The starting design is a nanobody modelled against a mostly helical patch of an anti-anti-sigma factor from Streptomyces. All structures and binding effects described here come from computation, not measurement.

Target sequence: MGVEAEVTVTTVDEVRIVQAVGEFDPDGDESLAEGLVPRAGGGPRGTVLDVAKVTFADSSFLHTLLAAKAEHERAGVPLVLAQVPPVVQRLLALTDVTGAFDLTSDVPAAVALVRARHDEAGRR

Starting nanobody: QLQLVESGGGLVQAGGSMRLSCAASGTVDLPLVGWHRQAPGKQRELVAKIVLGFPFYDDSVKGRFTISRDNTKNTVYLQMNSLKVEDTAVYYCAAKLDVGIDETYWGQGTQVTVSS

Predicted complex (target, then binder):
């Protein structure tokens, strides 16, 4: 293991903010997946994943993002990616799945988008 | 070398069903496989794909088409139901050996014609 990946989870206004930092390997990807477990019903309004400080990511990291997306869709909980760096953007672009994610350039915009998506789901 | 061979195309009435198959030579673990189509005079467009086991569909086919994969036969399928005249196209199988590399392998294509 080189530089260890770190995942921190905080909550602001019922929006869960998951921050991923460093070089992600299978152990880091497992920690990320645990941090991204959605909570339906009376839980958070949605999740923001801040990836600005991810410095290494491969297919295992991409699998983690896709699994989280699928679980959030199943749970009816919005997921927004914030501050996607070049290493992550390349994986999304090469697999042509960028459009499957809601993306923002900063965390405040991601929080606002989670709230908007949550309001849309409530109107259903 | 990865080779992709499509089969199953042909003529079908609107409202009908058809299943396309794509046999892949070589490894069974293709991280990205999918189907594209090209109608006359139009650009090739995505129909459906499986990325690391997760399916994605173009909005125009969602609910009507199902992509699936049989790893034991190294084959990818496209089940097409409720076919429309607008689905008429040459359908191409596509795959990547590595999601981190910008290299896509294509099949020769199979014609699907939907008559009204």
């Amino acid at each position: 293991m080189g530089v260890e990946a770190e995942v921190t989870v905080t909550t602001v206004d019922e929006v869960r903010i998951v921050q991923a930092v460093g070089e992600f390997d299978p152990d880091g990807d497992e920690s990320l997946a645990e941090g991204l477990v959605p909570r339906a019903g009376g839980g958070p309004r949605g999740t923001v994943l801040d990836v600005a400080k991810v410095t290494f990511a491969d297919s295992s990291f991409l699998h983690t993002l896709l699994a989280a997306k699928a679980e959030h869709e199943r749970a009816g909980v919005p997921l927004v990616l914030a501050q996607v760096p070049p290493v992550v953007q390349r994986l999304l672009a090469l697999t042509d799945v960028t459009g499957a994610f809601d993306l923002t350039s900063d965390v405040p915009a991601a929080v606002a988008l989670v709230r908007a998506r949550h309001d849309e789901a409530g109107r259903r | 070398q990865l080779q992709l061979v499509e089969s199953g195309g042909g003529l079908v009435q609107a409202g009908g069903s058809m299943r396309l198959s794509c046999a892949a030579s070589g490894t069974v673990d293709l991280p990205l496989v999918g189907w594209h189509r090209q109608a006359p005079g139009k650009q090739r467009e995505l129909v459906a794909k499986i990325v690391l086991g997760f399916p994605f569909y173009d909005d125009s086919v969602k609910g009507r088409f199902t992509i699936s994969r049989d790893n034991t036969k190294n084959t990818v399928y496209l089940q097409m139901n409720s076919l429309k005249v607008e689905d008429t196209a040459v359908y191409y199988c596509a795959a990547k050996l590595d999601v981190g590399i910008d290299e896509t392998y294509w099949g020769q294509g199979t014609q699907v014609t939907v008559s009204s």

Residues are numbered sequentially along each chain, not by an antibody scheme. Of the nanobody's three binding loops, CDR2 covers the most ground. Its V51, L52, F54 and F56 gather around the target's L66, while its K49 forms a salt bridge with target D96 and hydrogen bonds to the backbone of T95 and D96. In CDR1, L32 rests on target T95. In CDR3, V99 meets target S59 and T95, and D102 lies against target L94.

Each candidate makes one change to the working design, meaning the best nanobody so far, and a change is kept only if it improves the prediction.

## F54V

Can valine stand in for F54, whose ring lies across target H63, L66, A67 and A70? The candidate is predicted to bind far more weakly. It has no reliable modelled placement, so its contacts are unknown, but valine is probably too small to span this stretch of helix.

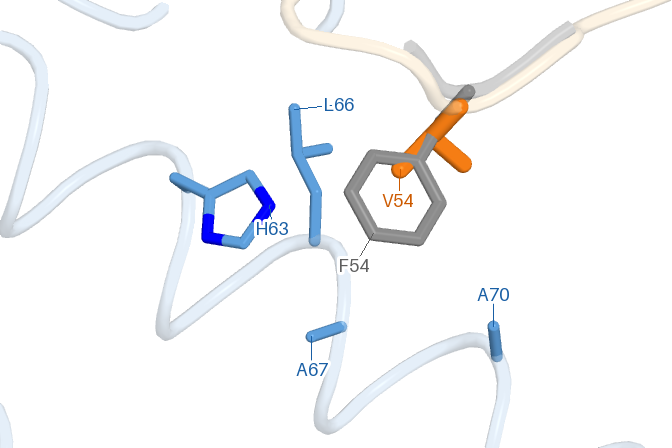
F54V beside target H63, L66, A67 and A70, with the old side chain in gray, the new one in orange and target residues in blue. In every panel, a dashed line is a polar contact in that particular model; the text follows the consensus of the predictions, so the two can differ.

## D102T

What if D102, which leans on target L94, becomes a neutral threonine? Predicted binding is essentially unchanged. Threonine only grazes L94, while the nanobody's K96 gains a hydrogen bond to that residue's backbone. The negative charge appears dispensable.

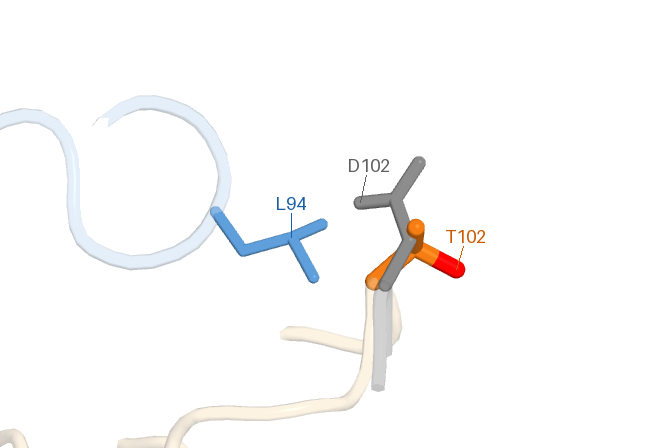
D102T next to target L94.

## G100L

G100 in CDR3 just brushes target R90, L91 and L94, so what does a leucine do there? This candidate is predicted to bind much more tightly and becomes the working design. Leucine settles against target D58 and L91, although the nanobody's L52 loses contact with target L66. The new side chain probably buries nonpolar surface that glycine leaves uncovered.

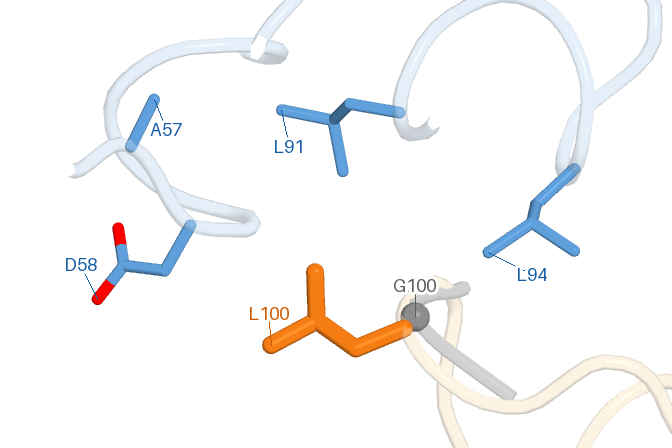
G100L among target A57, D58, L91 and L94.

## L100Y

How does tyrosine fare in place of L100, which now meets target D58 and L91? The change is predicted to diminish binding sharply. No dependable arrangement of the complex emerges, so it is only an inference that the long, rigid ring is too much for the space.

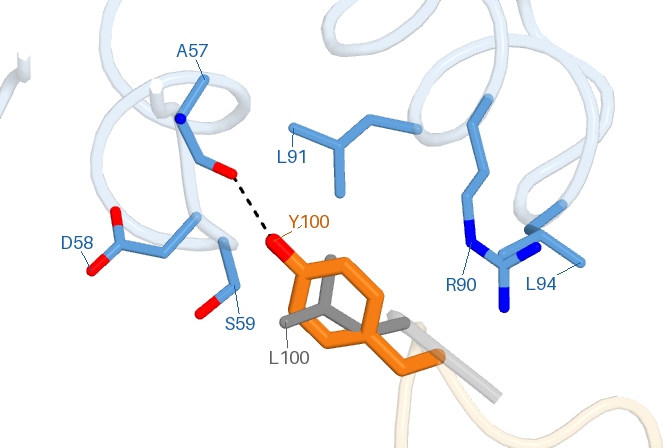
L100Y with target A57, D58, S59, R90, L91 and L94.

## I101V

Does it matter if I101, in glancing contact with target L94, is trimmed to valine? The candidate is predicted to bind about as well. Valine skims L94 too, and the nanobody's L52 regains target L66. The missing methyl group seems to have little role at the interface.

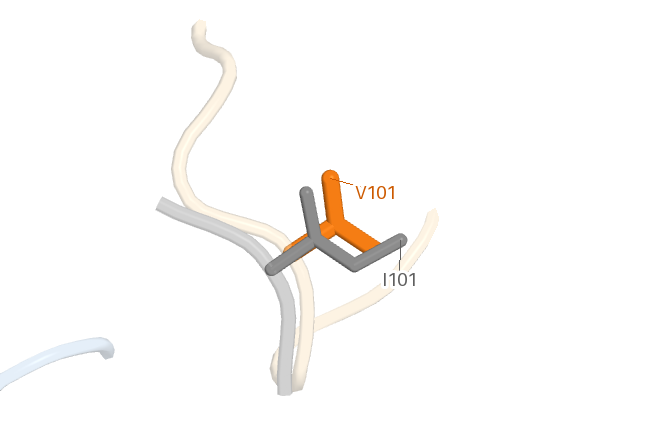
I101V, with no target residue near enough to be drawn.

## F54R

Could arginine take over from F54 on target H63, L66, A67 and A70? It is predicted to bind far worse, and the nanobody cannot be placed with confidence. Arginine has reach, but a flexible, charged chain is probably a poor match for this largely nonpolar surface.

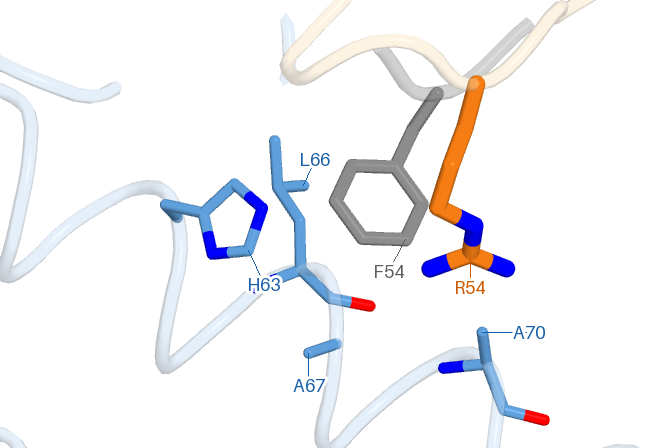
F54R laid onto the earlier design's pose, with target H63, L66, A67 and A70.

## L100S

What happens when a small, polar serine replaces L100 against target D58 and L91? The candidate is predicted to bind more weakly. Serine makes only faint contact with target R90, L91 and L94, much as glycine does. The nanobody's L52 returns to target L66, but this apparently cannot repay the lost leucine packing.

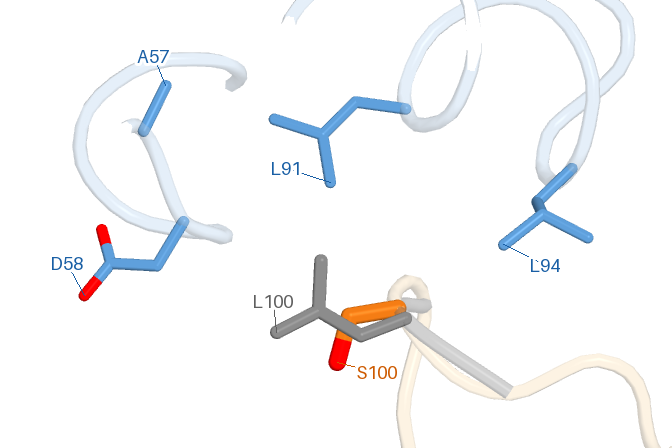
L100S near target A57, D58, L91 and L94.

## D102E

Does lengthening D102 to glutamate alter its fit against target L94? Binding is predicted to stay about level. Glutamate keeps the contact, and the nanobody's K96 picks up a hydrogen bond to the L94 backbone. There seems to be room for an extra carbon, but no reward for it.

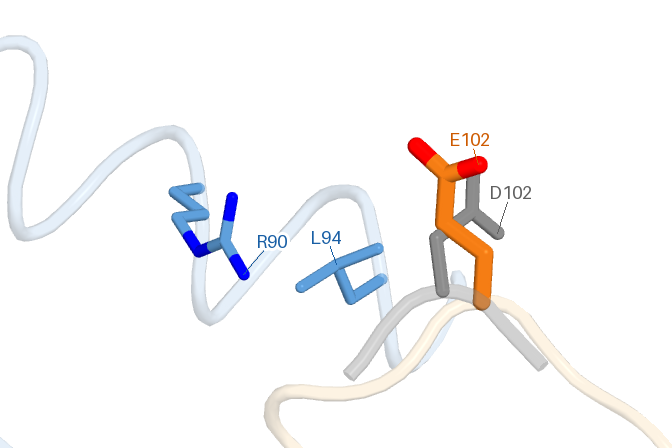
D102E beside target R90 and L94.

## L100V

Can valine, also nonpolar, do the job of L100 on target D58 and L91? This candidate is predicted to bind much worse. Both contacts go, although the valine backbone forms a hydrogen bond to target R90 and the nanobody's L52 recovers target L66. Valine may be too short, and branching next to the backbone may strain the loop. The contacts do not explain why it fares worse than serine.

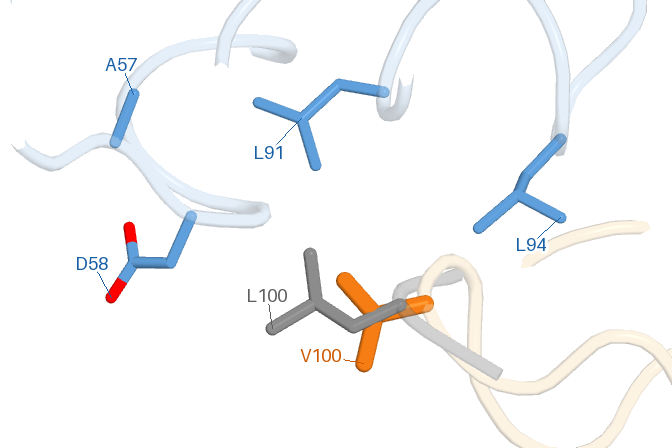
L100V with target A57, D58, L91 and L94.

## F56W

In the working design, F56 rests on target V97, so what follows if it grows into tryptophan? The change is predicted to diminish binding greatly. Tryptophan meets target A100 in place of V97, and the nanobody's K96 gains a hydrogen bond to the backbone of target L94. The larger ring may be unable to sit where phenylalanine does.

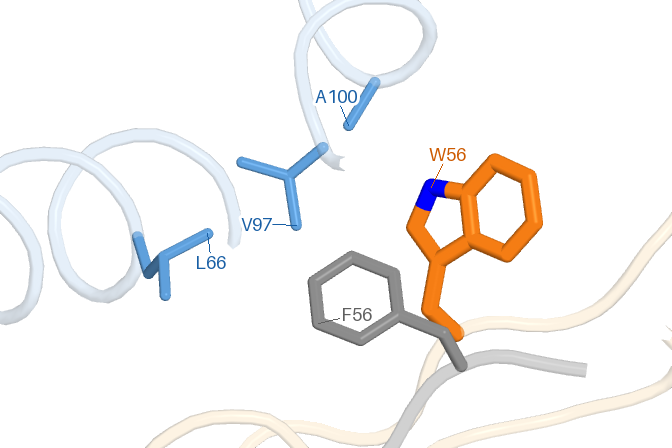
F56W alongside target L66, V97 and A100.

## D102G

What if glycine replaces D102, removing the side chain that lies against target L94? The candidate is predicted to bind far more weakly. Glycine holds no lasting contact with the target. Since threonine gets by with very little contact, added looseness in CDR3 may matter more than the lost packing.

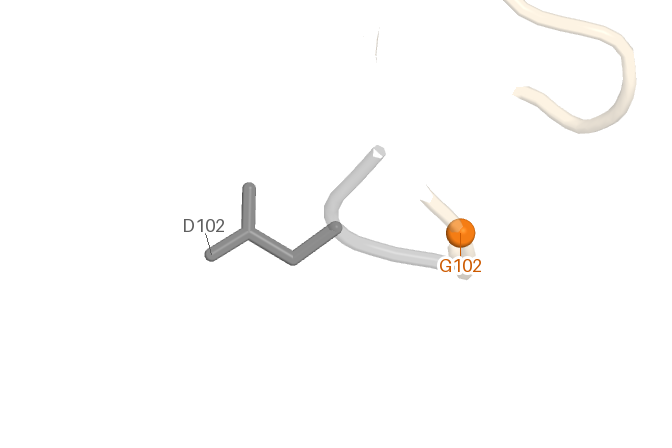
D102G with the old binder laid onto the new pose and no target residue close enough to draw.

## F56L

Does the nanobody's F56 need its ring to engage target V97, or will leucine serve? The two are predicted to bind similarly, so phenylalanine stays. Leucine reaches both V97 and A100 on the target. Set beside tryptophan, this suggests that fitting against V97 counts for more than being aromatic.

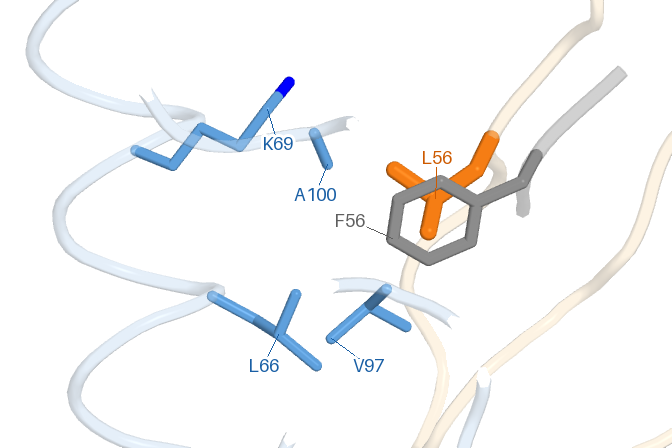
F56L among target L66, K69, V97 and A100.

## L32S

How does the design respond when L32, the CDR1 contact with target T95, becomes serine? It is predicted to bind worse. Serine finds no consistent partner, though the nanobody's L52 touches target L66 again. Leucine probably helps by covering T95, which the shorter serine cannot do.

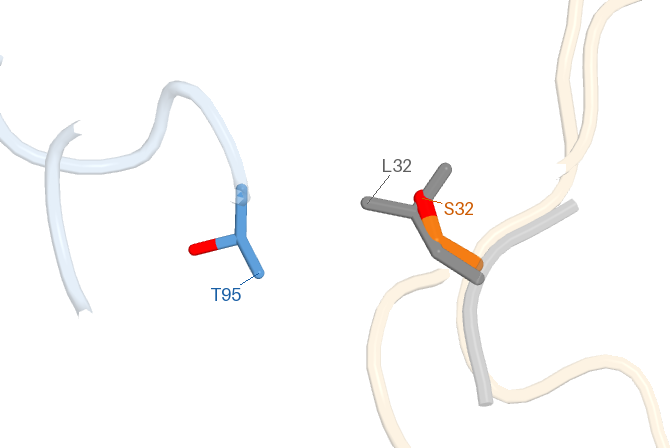
L32S next to target T95.

## L52R

What does arginine do in place of L52, which sits against target S59, L62 and H63? Predicted binding hardly moves. Arginine keeps those contacts and adds a hydrogen bond to S59. Elsewhere, the nanobody's V99 gains target L91 while its V51 loses target T95. The carbon stem of arginine plausibly substitutes for leucine.

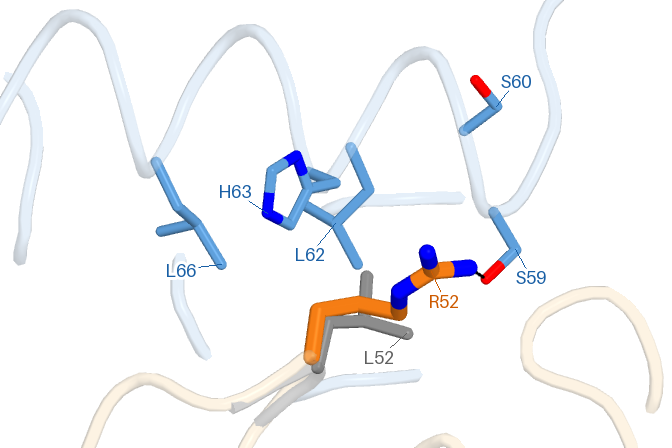
L52R with target S59, S60, L62, H63 and L66.

## F54L

Is leucine a substitute for F54 across target H63, L66, A67 and A70? The candidate is predicted to bind much more weakly, with no trustworthy pose to inspect. Valine, arginine and leucine all fall well short, which suggests that this surface calls for a broad, flat ring and that nonpolar character alone is insufficient.

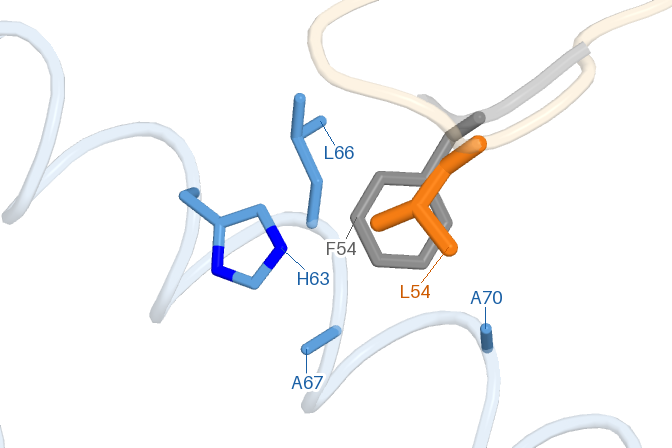
F54L beside target H63, L66, A67 and A70.

## L52D

What if L52 gives way to aspartate beside target S59, L62 and H63? The change is predicted to diminish binding. Aspartate only skims target S59, H63 and L66. The nanobody's V51 also loses target V97, and its V99 loses target S59. A short, charged side chain probably cannot reach L62 and is costly to pull out of water.

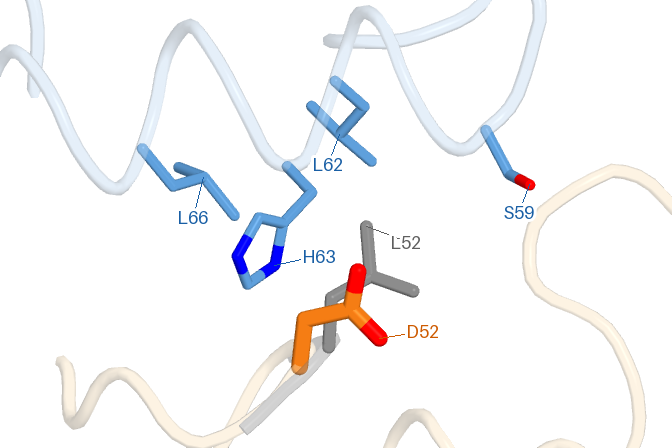
L52D near target S59, L62, H63 and L66.

## L52N

Would an uncharged asparagine suit the spot where L52 meets target S59, L62 and H63? It is predicted to bind far worse. Asparagine forms hydrogen bonds to S59, including its backbone, and keeps H63, while the nanobody's V99 gains target L91. The L62 contact disappears, however, and the new bonds apparently do not make up for it. Why the loss exceeds aspartate's is unclear.

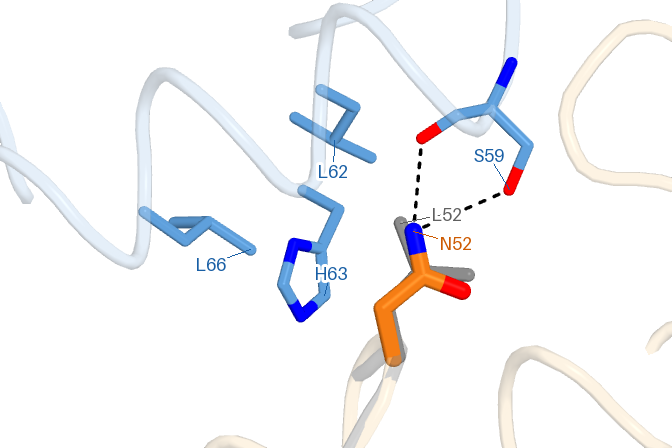
L52N with target S59, L62, H63 and L66.

## K96M

The nanobody's K96 has only slight contact with target L94, so what comes of making it methionine? The change is predicted to boost binding, and it joins G100L in the working design. Methionine touches L94 just as lightly, but the backbone of the nanobody's L100 gains a hydrogen bond to target R90. The benefit may be indirect, through a better-seated CDR3 or the removal of a positive charge near R90.

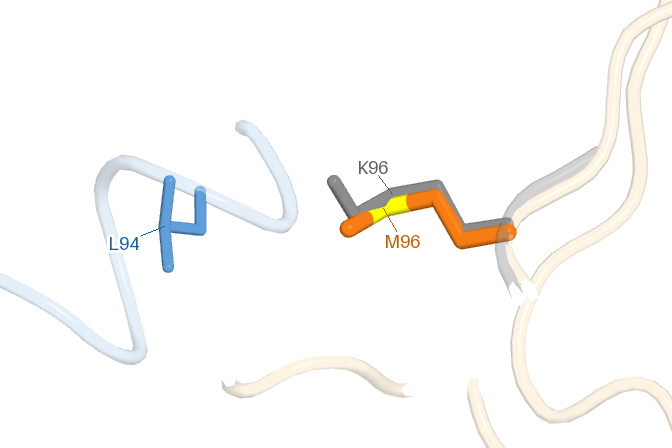
K96M beside target L94.

## L52Q

Can glutamine fill in for L52 against target S59, L62 and H63? The candidate is predicted to bind about equally well, so leucine remains. Glutamine preserves those contacts and adds a hydrogen bond from its backbone to H63. The nanobody's V99 gains target L91, its L100 trades that residue for the target's F56, and its V51 loses target T95. Like arginine, glutamine seems long enough to reach L62 despite its polar tip.

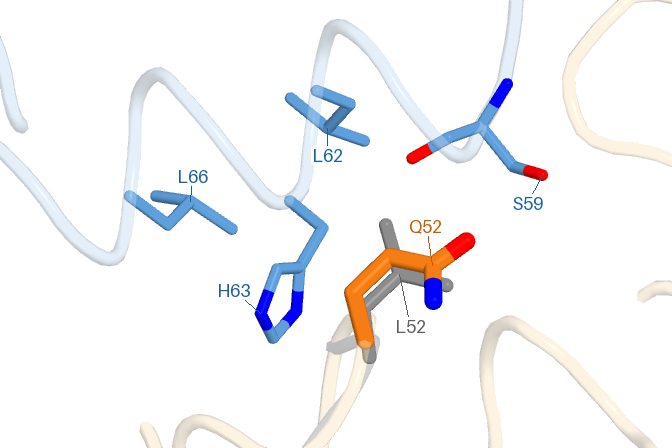
L52Q among target S59, L62, H63 and L66.

## What this target wants

The best design overall is G100L+K96M, which has a confidently modelled interface and is predicted to bind far more tightly than the starting nanobody.

Final sequence: QLQLVESGGGLVQAGGSMRLSCAASGTVDLPLVGWHRQAPGKQRELVAKIVLGFPFYDDSVKGRFTISRDNTKNTVYLQMNSLKVEDTAVYYCAAMLDVLIDETYWGQGTQVTVSS

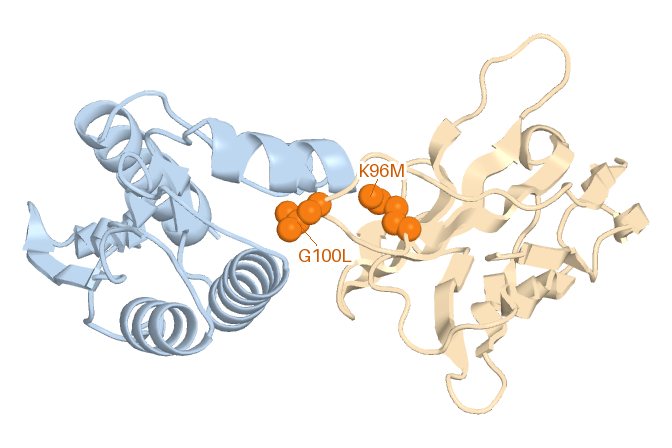
The whole final complex, with the target in pale blue, the nanobody in pale orange and the side chains of G100L+K96M as orange spheres.

The predictions favor well-fitted nonpolar side chains against the target's helices. The most selective nanobody positions tested are 54, where phenylalanine spans target H63, L66, A67 and A70, and 100, where leucine meets target D58 and L91. Leucine is also preferred to serine at 32, and methionine to lysine at 96. The nanobody's K49, V51 and V99 keep their starting contacts in the final model, but their importance is untested.

Other nanobody positions allow some choice. Position 52 accepts leucine, arginine or glutamine, all of which reach target L62. Position 56 takes phenylalanine or leucine against target V97, position 101 takes isoleucine or valine, and position 102 tolerates aspartate, glutamate or threonine.

The predictions argue against giving up the ring at 54, and against serine, valine or tyrosine at 100, short polar residues at 52, tryptophan at 56 and glycine at 102. An added hydrogen bond is no guarantee of better predicted binding here, especially when it comes at the expense of close packing.